Researcher: An arginine on a strand stands out at this site on the target, a PAAR domain-containing protein from Burkholderiaceae. The binder is a nanobody, numbered sequentially along its chain.

Target: MRRFYLKVGDKSSTGGTIIGAIPSCIHHGTPLTFLGAQVVCSACGSTGRIVPKGPRWPDNMMGKEAALDGDLCACNCYPHPVMLASQSTMSQRFESHHLTDRASLATALR

Starting nanobody: QVQLVESGGGLVQAGGSLRLSCAASRSDFRMAWVGWYRQAPGKQRELVADILNPVDILYADSVKGRFTIARDNAKNTAYLQMNSLKPEDTAVYYCNAVSSREGYERLWGQGTQVTVSS

In silico complex, binder last:
């Protein structure tokens, strides 16, 4: 399984738009975003933040933690919308056993 | 099985205070990325406050200056201090969190009722 990095301008499943950037971390001309970055959610009229969901490897960029497709927008929508990547060239890769052994993966992340 | 448990709700008069707590049912679930939400009858669930780390805190405009979110990592507990309560704060309050050691699965608590009488 692969999880693709999120960038400024990427959408949530309800059409929310990521506005938070790591200006110095550029992928094909567009800054990467990060966990905790703001998302303007037009569906519920609130501004949410990207929060983590699911497996990830550590990837600290300028003091920010990488955000990946499948992370959530913690806005007023219930359930929280899913963040969607616009690109498929930069990703984290997971084997099937990583997805079923969450305690081992969590330990590796720390 | 791990559950998030809210406590500290109850009935209070307008202008009063309550302190909500959110804790995991097992100590090996190390809570992170904690948010407090509320839902009044017939209304949409709304974010009240979240705390991503000690310097990255968000409050809804309706509670700024009245509510304070905090974490005690040693106790693995999150708090919502609610001051100057108003009848419109009446709702079921829920906490939501992940464990960074549990593959980042997000959990919701079952909720605690807060009722503010005028």
């Amino acid at each position: 399984m692969r999880r693709f990095y999120l960038k400024v301008g990427d959408k949530s499943s309800t059409g929310g738009t990521i506005i938070g950037a790591i200006p110095s971390c550029i992928h094909h001309g567009t800054p990467l975003t990060f966990l905790g970055a703001q998302v303007v959610c037009s569906a519920c009229g609130s501004t949410g933040r990207i929060v983590p969901k699911g497996p990830r490897w550590p990837d600290n960029m300028m003091g920010k933690e990488a955000a990946l497709d499948g992370d959530l927008c913690a806005c007023n929508c219930y359930p929280h919308p899913v963040m969607l990547a616009s690109q498929s060239t930069m990703s984290q890769r997971f084997e099937s056993h990583h997805l079923t052994d969450r305690a081992s993966l969590a330990t590796a992340l720390r | 099985q791990v559950q998030l448990v809210e406590s500290g709700g109850g009935l209070v008069q307008a202008g009063g205070s309550l302190r909500l707590s959110c804790a995991a049912s097992r100590s090996d679930f190390r809570m992170a990325w904690v948010g407090w939400y509320r839902q009044a009858p017939g209304k949409q669930r709304e974010l009240v406050a979240d705390i991503l780390n000690p310097v990255d805190i968000l409050y809804a405009d309706s509670v700024k200056g009245r509510f304070t979110i905090a974490r005690d990592n040693a106790k693995n507990t999150a708090y919502l201090q609610m001051n100057s309560l108003k009848p419109e704060d009446t709702a079921v309050y829920y906490c939501n969190a992940v464990s960074s050691r549990e593959g980042y699965e997000r959990l919701w608590g079952q909720g605690t009722q807060v009722t503010v009488s005028s």

How do they meet?

Modeller: All structures and binding outcomes here are computed, not measured. That arginine, the target's Arg49, forms salt bridges with the binder's Asp50 and Asp56 in CDR2. Trp33 in CDR1 lies against the target's Val51 and Pro52, CDR3 follows the loop from Pro52 to Arg56, and the framework meets the target's Asn76, Tyr78 and His80.

Researcher: The first trial is D50S+E102Y. I claim it binds about as well as the starting design. True or false?

Modeller: False; predicted binding is far worse, with no reliable pose. The binder's Asp50 paired with the target's Arg49, while Glu102 in CDR3 only brushed the target's Arg102. Serine cannot form that salt bridge, a plausible cause, though the two mutations are not separated.

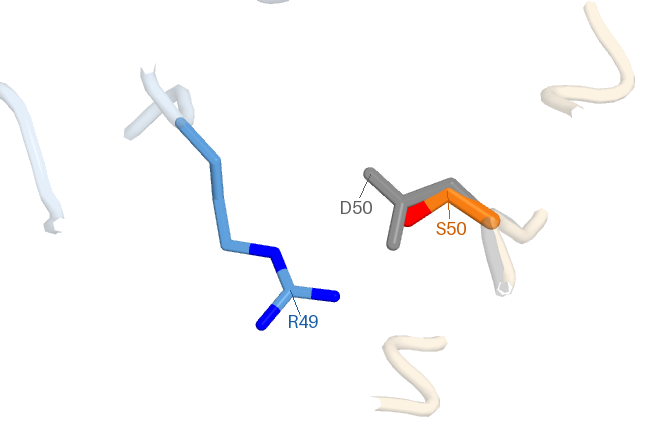
D50S beside the target's Arg49, with the designs superimposed, the old side chain gray, the new one orange and target residues blue. In every panel, a dashed line is a polar contact in that particular model; only those that persist from model to model count as bonds in the text.

Researcher: Relative to the start, is R106S in CDR3 tighter or looser?

Modeller: Much tighter in the prediction, so it becomes the best design so far. The binder's Arg106 touched the target's Val51 and hydrogen-bonded to Pro52's backbone; serine only grazes Leu72. The pose shifts, bringing the binder's Trp33 onto the target's Ala74 and its Tyr37 into a hydrogen bond with Cys75's backbone. Perhaps a long, positive side chain hindered seating on this basic surface.

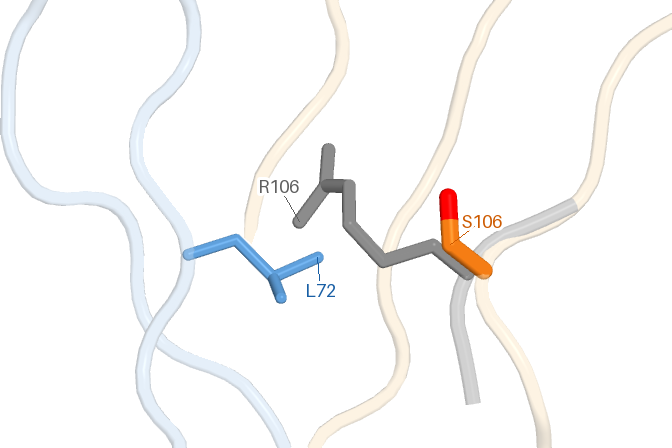
R106S near the target's Leu72, with the designs superimposed.

Researcher: With Ser106 kept, what happens to binding in D28Y+V98Q+E102T?

Modeller: It likely falls sharply, and no dependable pose emerges. The binder's Asp28 rested on the target's Arg102, Val98 on Lys53 and Leu72, and Glu102 on Pro55 and Leu99. Polar glutamine may suit valine's greasy contacts poorly, but any of the three could be responsible.

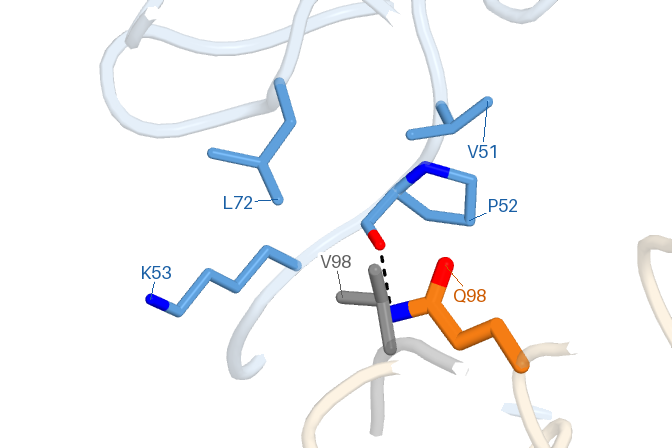
V98Q among the target's Val51, Pro52, Lys53 and Leu72.

Researcher: Does D56E+N96Y+E105D bind about as well as the best design so far?

Modeller: No, it is predicted to bind far worse. The binder's Glu56 keeps the salt bridge to the target's Arg49 but loses the backbone hydrogen bond. Tyr96, like the asparagine before it, bonds to the target's His80, and Asp105 gains a salt bridge to Lys53. Yet the binder's Val98 leaves the target's Leu72, and its Ser99 loses a backbone bond to Gly54. An extra charge pair need not repay disturbances nearby.

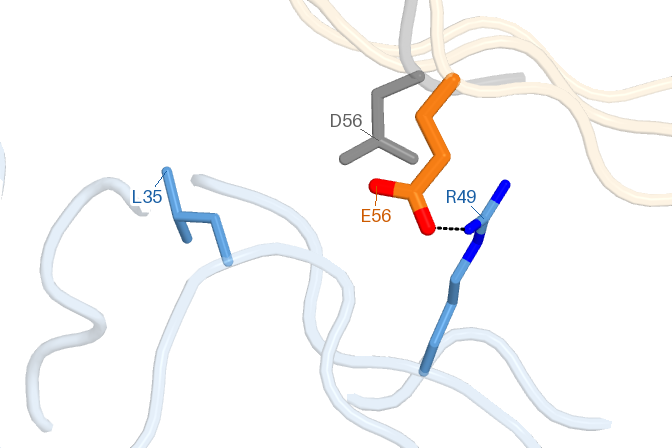
D56E beside the target's Leu35 and Arg49.

Researcher: Is L52V in CDR2 tighter or looser?

Modeller: Much looser, by prediction. The binder's Leu52 lay against the target's Arg49 and Pro52; valine meets Leu35 and Gly36 instead. The pose moves, and although CDR3 finds new contacts, the binder's Tyr37 loses its hold on the target's Cys75 and His80. I infer that valine is too short to support the earlier seating.

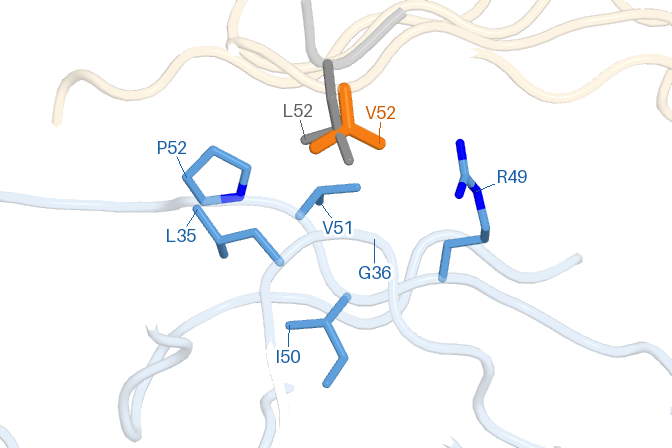
L52V with the target's Leu35, Gly36 and Arg49 through Pro52.

Researcher: What happens with I57V+L58F+S99I?

Modeller: Binding likely drops a long way. In CDR2, position 57 still skims the target's Arg49 and position 58 still leans on it. In CDR3, Ile99 lacks serine's backbone bond to the target's Gly54, and as the pose shifts, the binder's Asn96 loses its bond to His80. That suggests trouble in CDR3, without clearing the other mutations.

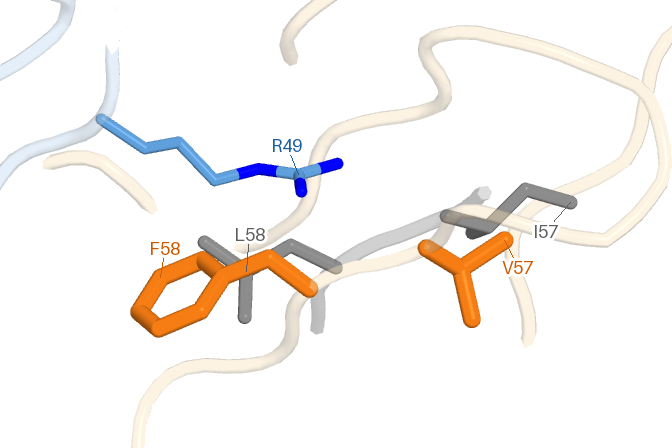
L58F and I57V beside the target's Arg49.

Researcher: I claim D28Y+Y104W matches the best design so far. True or false?

Modeller: False; modelled binding is worse. In CDR3, Trp104 covers the target's Pro52 through Pro55, where tyrosine only grazed Lys53. But Tyr28 in CDR1 gives up aspartate's contact with the target's Arg102, and the binder's Val98 comes off Lys53 and Leu72. The larger ring may gain its contacts at a neighbour's expense.

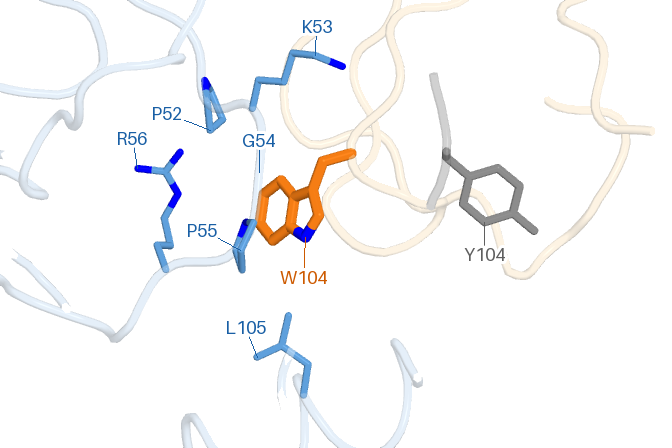
Y104W along the target's Pro52 through Arg56, with the designs superimposed.

Researcher: Is S100P+S106K tighter or looser?

Modeller: It is expected to be far looser. The binder's Pro100 takes over the backbone bond to the target's Gly54 from Ser99, while Glu102 leaves the target's Pro55. Lys106 finds no lasting partner where serine grazed Leu72. A positive charge may again be unwelcome there, or proline may distort CDR3.

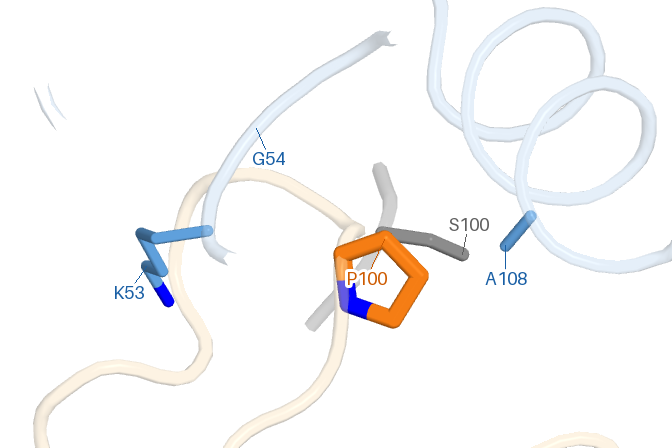
S100P near the target's Lys53, Gly54 and Ala108.

Researcher: What does R30T in CDR1 do to binding?

Modeller: It likely stays put. Neither arginine nor threonine holds a steady contact with the target, so the position seems peripheral. The mutation is not kept.

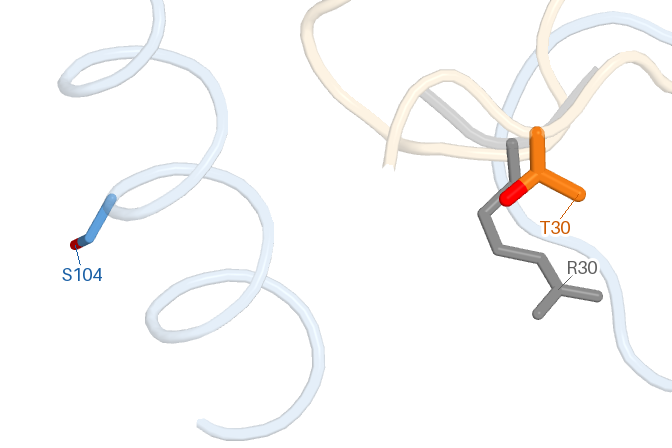
R30T with the target's Ser104.

Researcher: Would W33L+L52Y bind about equally well?

Modeller: No, predicted binding is far worse, and the pose is uncertain. The binder's Trp33 spanned the target's Val51, Pro52 and Ala74, with Leu52 alongside on Arg49 and Pro52. Leucine may be too small to replace the indole, or tyrosine's hydroxyl may fit badly; the trial cannot distinguish them.

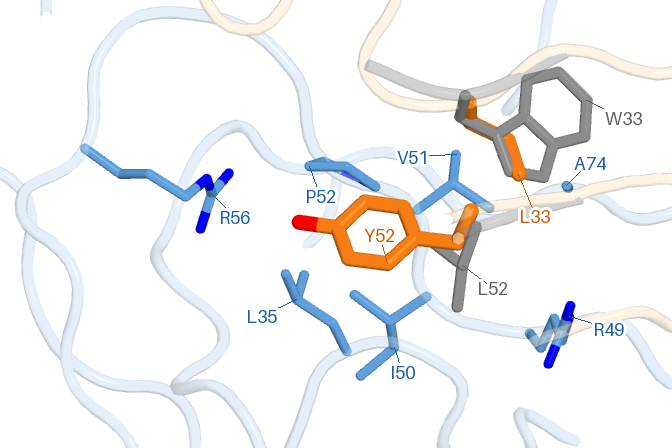
L52Y and W33L near the target's Arg49, Val51, Pro52 and Ala74, with the designs superimposed.

Researcher: Is I57L tighter or looser?

Modeller: Neither; computed affinity is about level with the best design so far. Both side chains only brush the target's Arg49, so exchanging these similar hydrophobic residues presumably matters little. Isoleucine stays.

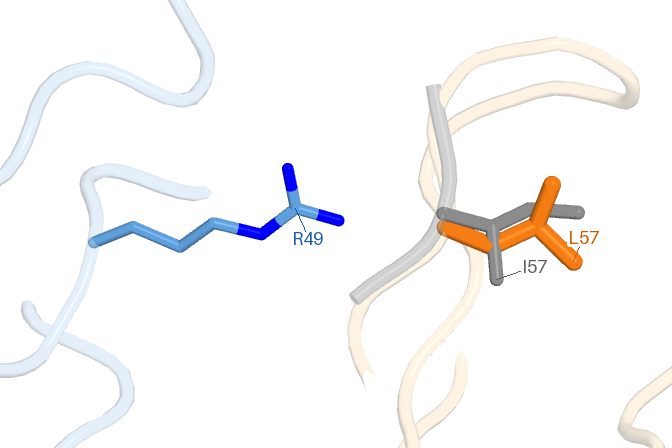
I57L beside the target's Arg49.

Researcher: What happens with D56Q+S100A?

Modeller: Binding likely falls steeply, with no trustworthy pose. The binder's Asp56 held the target's Arg49 through a salt bridge and a backbone hydrogen bond, whereas Ser100 only skimmed Gly54 and Pro55. Glutamine's lack of charge is the more natural suspect, though it is not isolated.

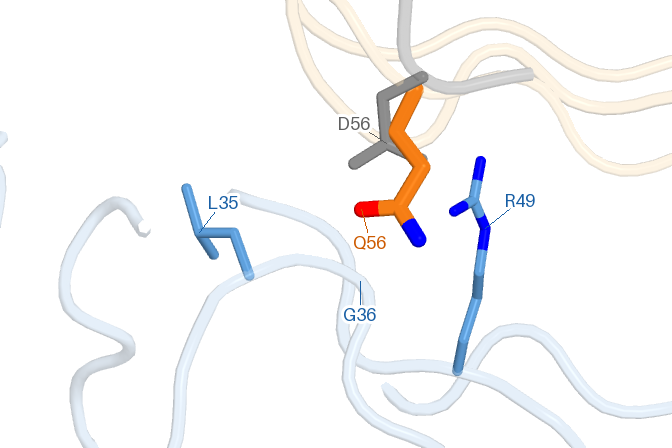
D56Q near the target's Leu35, Gly36 and Arg49, with the designs superimposed.

Researcher: I claim D28T+N96L+V98P leaves binding about the same. True or false?

Modeller: False; it is predicted to be far worse, without a convincing pose. Leucine's side chain cannot make the hydrogen bond from the binder's Asn96 to the target's His80. Proline constrains the backbone where Val98 met the target's Lys53 and Leu72, and threonine removes the charge of Asp28, which touched the target's Arg102. Each could contribute.

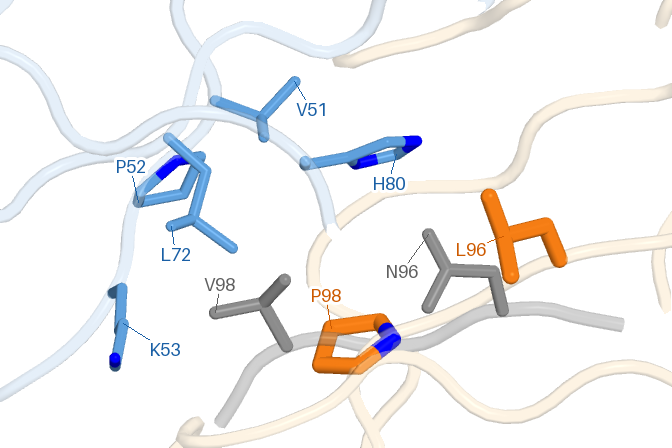
V98P and N96L near the target's Val51, Pro52, Lys53, Leu72 and His80.

Researcher: Is I57T+L58S tighter or looser?

Modeller: Tighter in the model, making it the best design so far. Thr57 still skims the target's Arg49 and Ser58 still rests on it. The binder's Trp33 gains the target's His80 and its Leu47 gains Ala74, although Asp56 loses its backbone bond to Arg49. Smaller polar side chains may suit this charged edge, but neither mutation can take the credit alone.

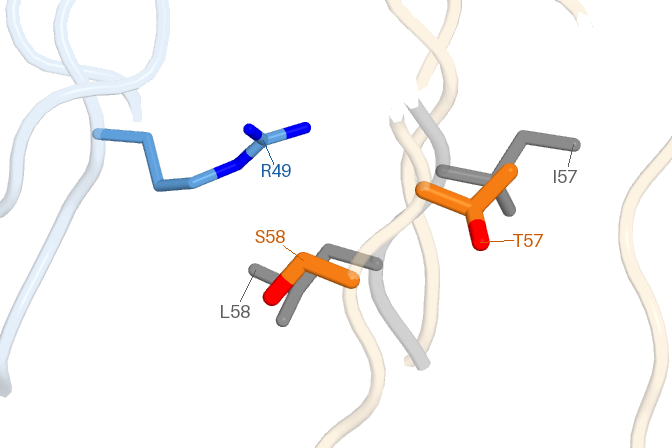
L58S and I57T beside the target's Arg49.

Researcher: With those carried forward, what happens in D28I+L52F?

Modeller: Binding likely stays about level. The binder's Leu52 now touches only the target's Pro52, whereas phenylalanine also reaches Leu35, Gly36, Arg49 and Val51. Ile28 meets the target's Leu109, where aspartate had no steady partner. But the pose shifts and the contacts just gained by the binder's Trp33 and Leu47 vanish, so gains and losses may cancel. Neither mutation is kept.

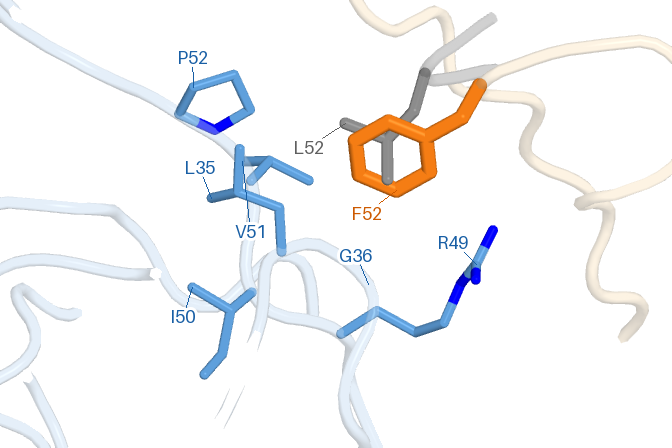
L52F with the target's Leu35, Gly36 and Arg49 through Pro52.

Researcher: Does R26K+R101Y bind about as well as the best design so far?

Modeller: Yes, the two are predicted to be about equal. Position 26 in CDR1 has no lasting contact either way. In CDR3, tyrosine loses Arg101's contact with the target's Arg102, a meeting of like charges that may have offered little. The design stays unchanged.

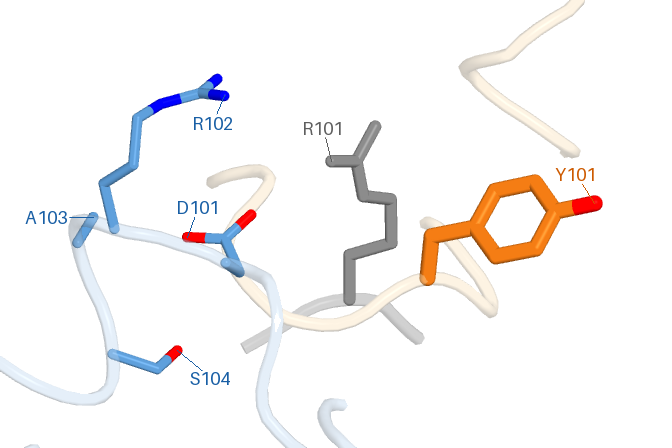
R101Y near the target's Asp101 through Ser104.

Researcher: Is N96H+R101N tighter or looser?

Modeller: Looser, as modelled. The binder's His96 touches the target's His80 but lacks asparagine's hydrogen bond, and Asn101 leaves the target's Arg102. The pose moves, and the binder's Tyr37 no longer stacks against His80. Since losing the Arg102 contact was tolerated before, I suspect position 96.

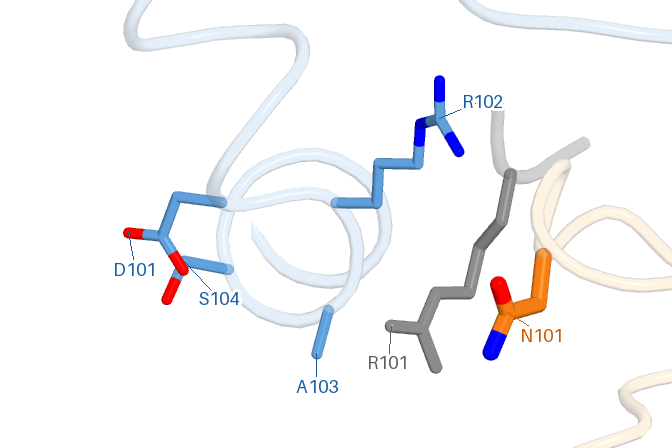
R101N near the target's Asp101 through Ser104.

Researcher: What happens with L52F+G103N+S106E?

Modeller: Binding likely goes up, and all three are kept. The binder's Phe52 again spreads from the target's Leu35 to Pro52. Positions 103 and 106 had no steady contacts; now Asn103 touches the target's Pro55 and bonds backbone to backbone with Gly54, replacing Ser99 in the shifted pose. Glu106 lies against the target's Leu72 and hydrogen-bonds to His80. Phe52 brought no net gain alongside Ile28, so the CDR3 mutations may matter, but none is isolated.

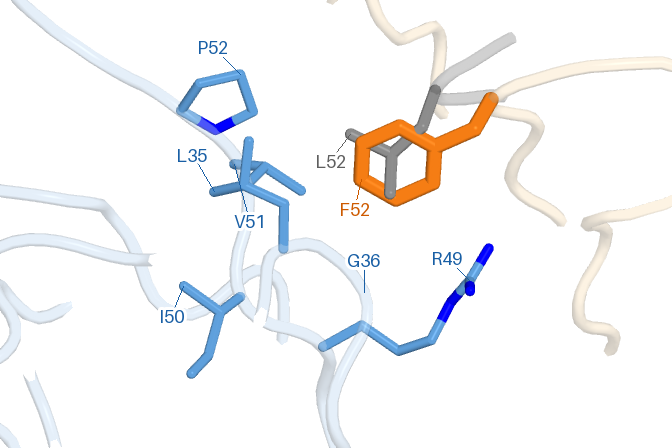
L52F among the target's Leu35, Gly36, Arg49, Val51 and Pro52.

Researcher: Which design is best overall?

Modeller: That one, carrying L52F+I57T+L58S+G103N+R106E relative to the start. It is predicted to bind far better than the starting nanobody, with a confidently modelled interface.

Final nanobody: QVQLVESGGGLVQAGGSLRLSCAASRSDFRMAWVGWYRQAPGKQRELVADIFNPVDTSYADSVKGRFTIARDNAKNTAYLQMNSLKPEDTAVYYCNAVSSRENYEELWGQGTQVTVSS

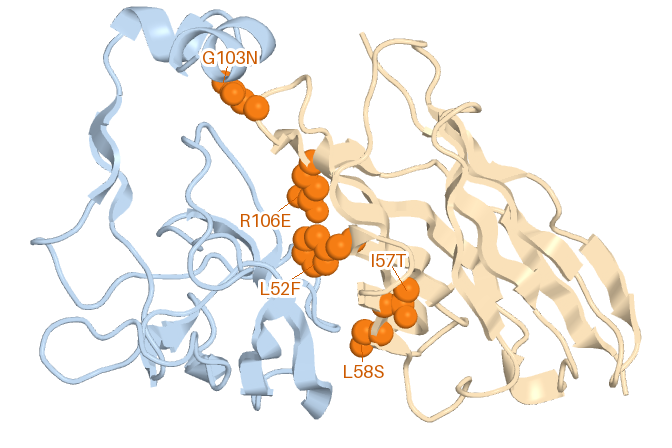
The final complex, with the target pale blue, the binder pale orange and side chains that differ from the start as orange spheres.

Researcher: What does this target want from a binder?

Modeller: The predictions favor aspartates at binder positions 50 and 56 to pair with the target's Arg49, with small polar residues at 57 and 58. They favor broad hydrophobic side chains, Trp33 and Phe52, over the patch around the target's Val51, with Val98 against its Pro52.

The target's His80 is served by hydrogen bonds from the binder's Tyr37, Asn96 and Glu106, and by Trp108's ring. The framework from Gln44 to Leu47 covers the target's Asn76 and Tyr78, while the binder's Asn103 and Tyr104 follow the loop around Gly54, whose backbone offers a hydrogen bond.

The clearest things to avoid, from single mutations, are arginine at binder position 106 and valine at 52. Replacing Trp33, Asp50, Asp56, Asn96 or Val98 also looks risky, though that evidence comes from combined mutations. Positions 26, 30 and 101 seem more forgiving. Throughout, added contacts are favored only when the rest of the interface stays well seated.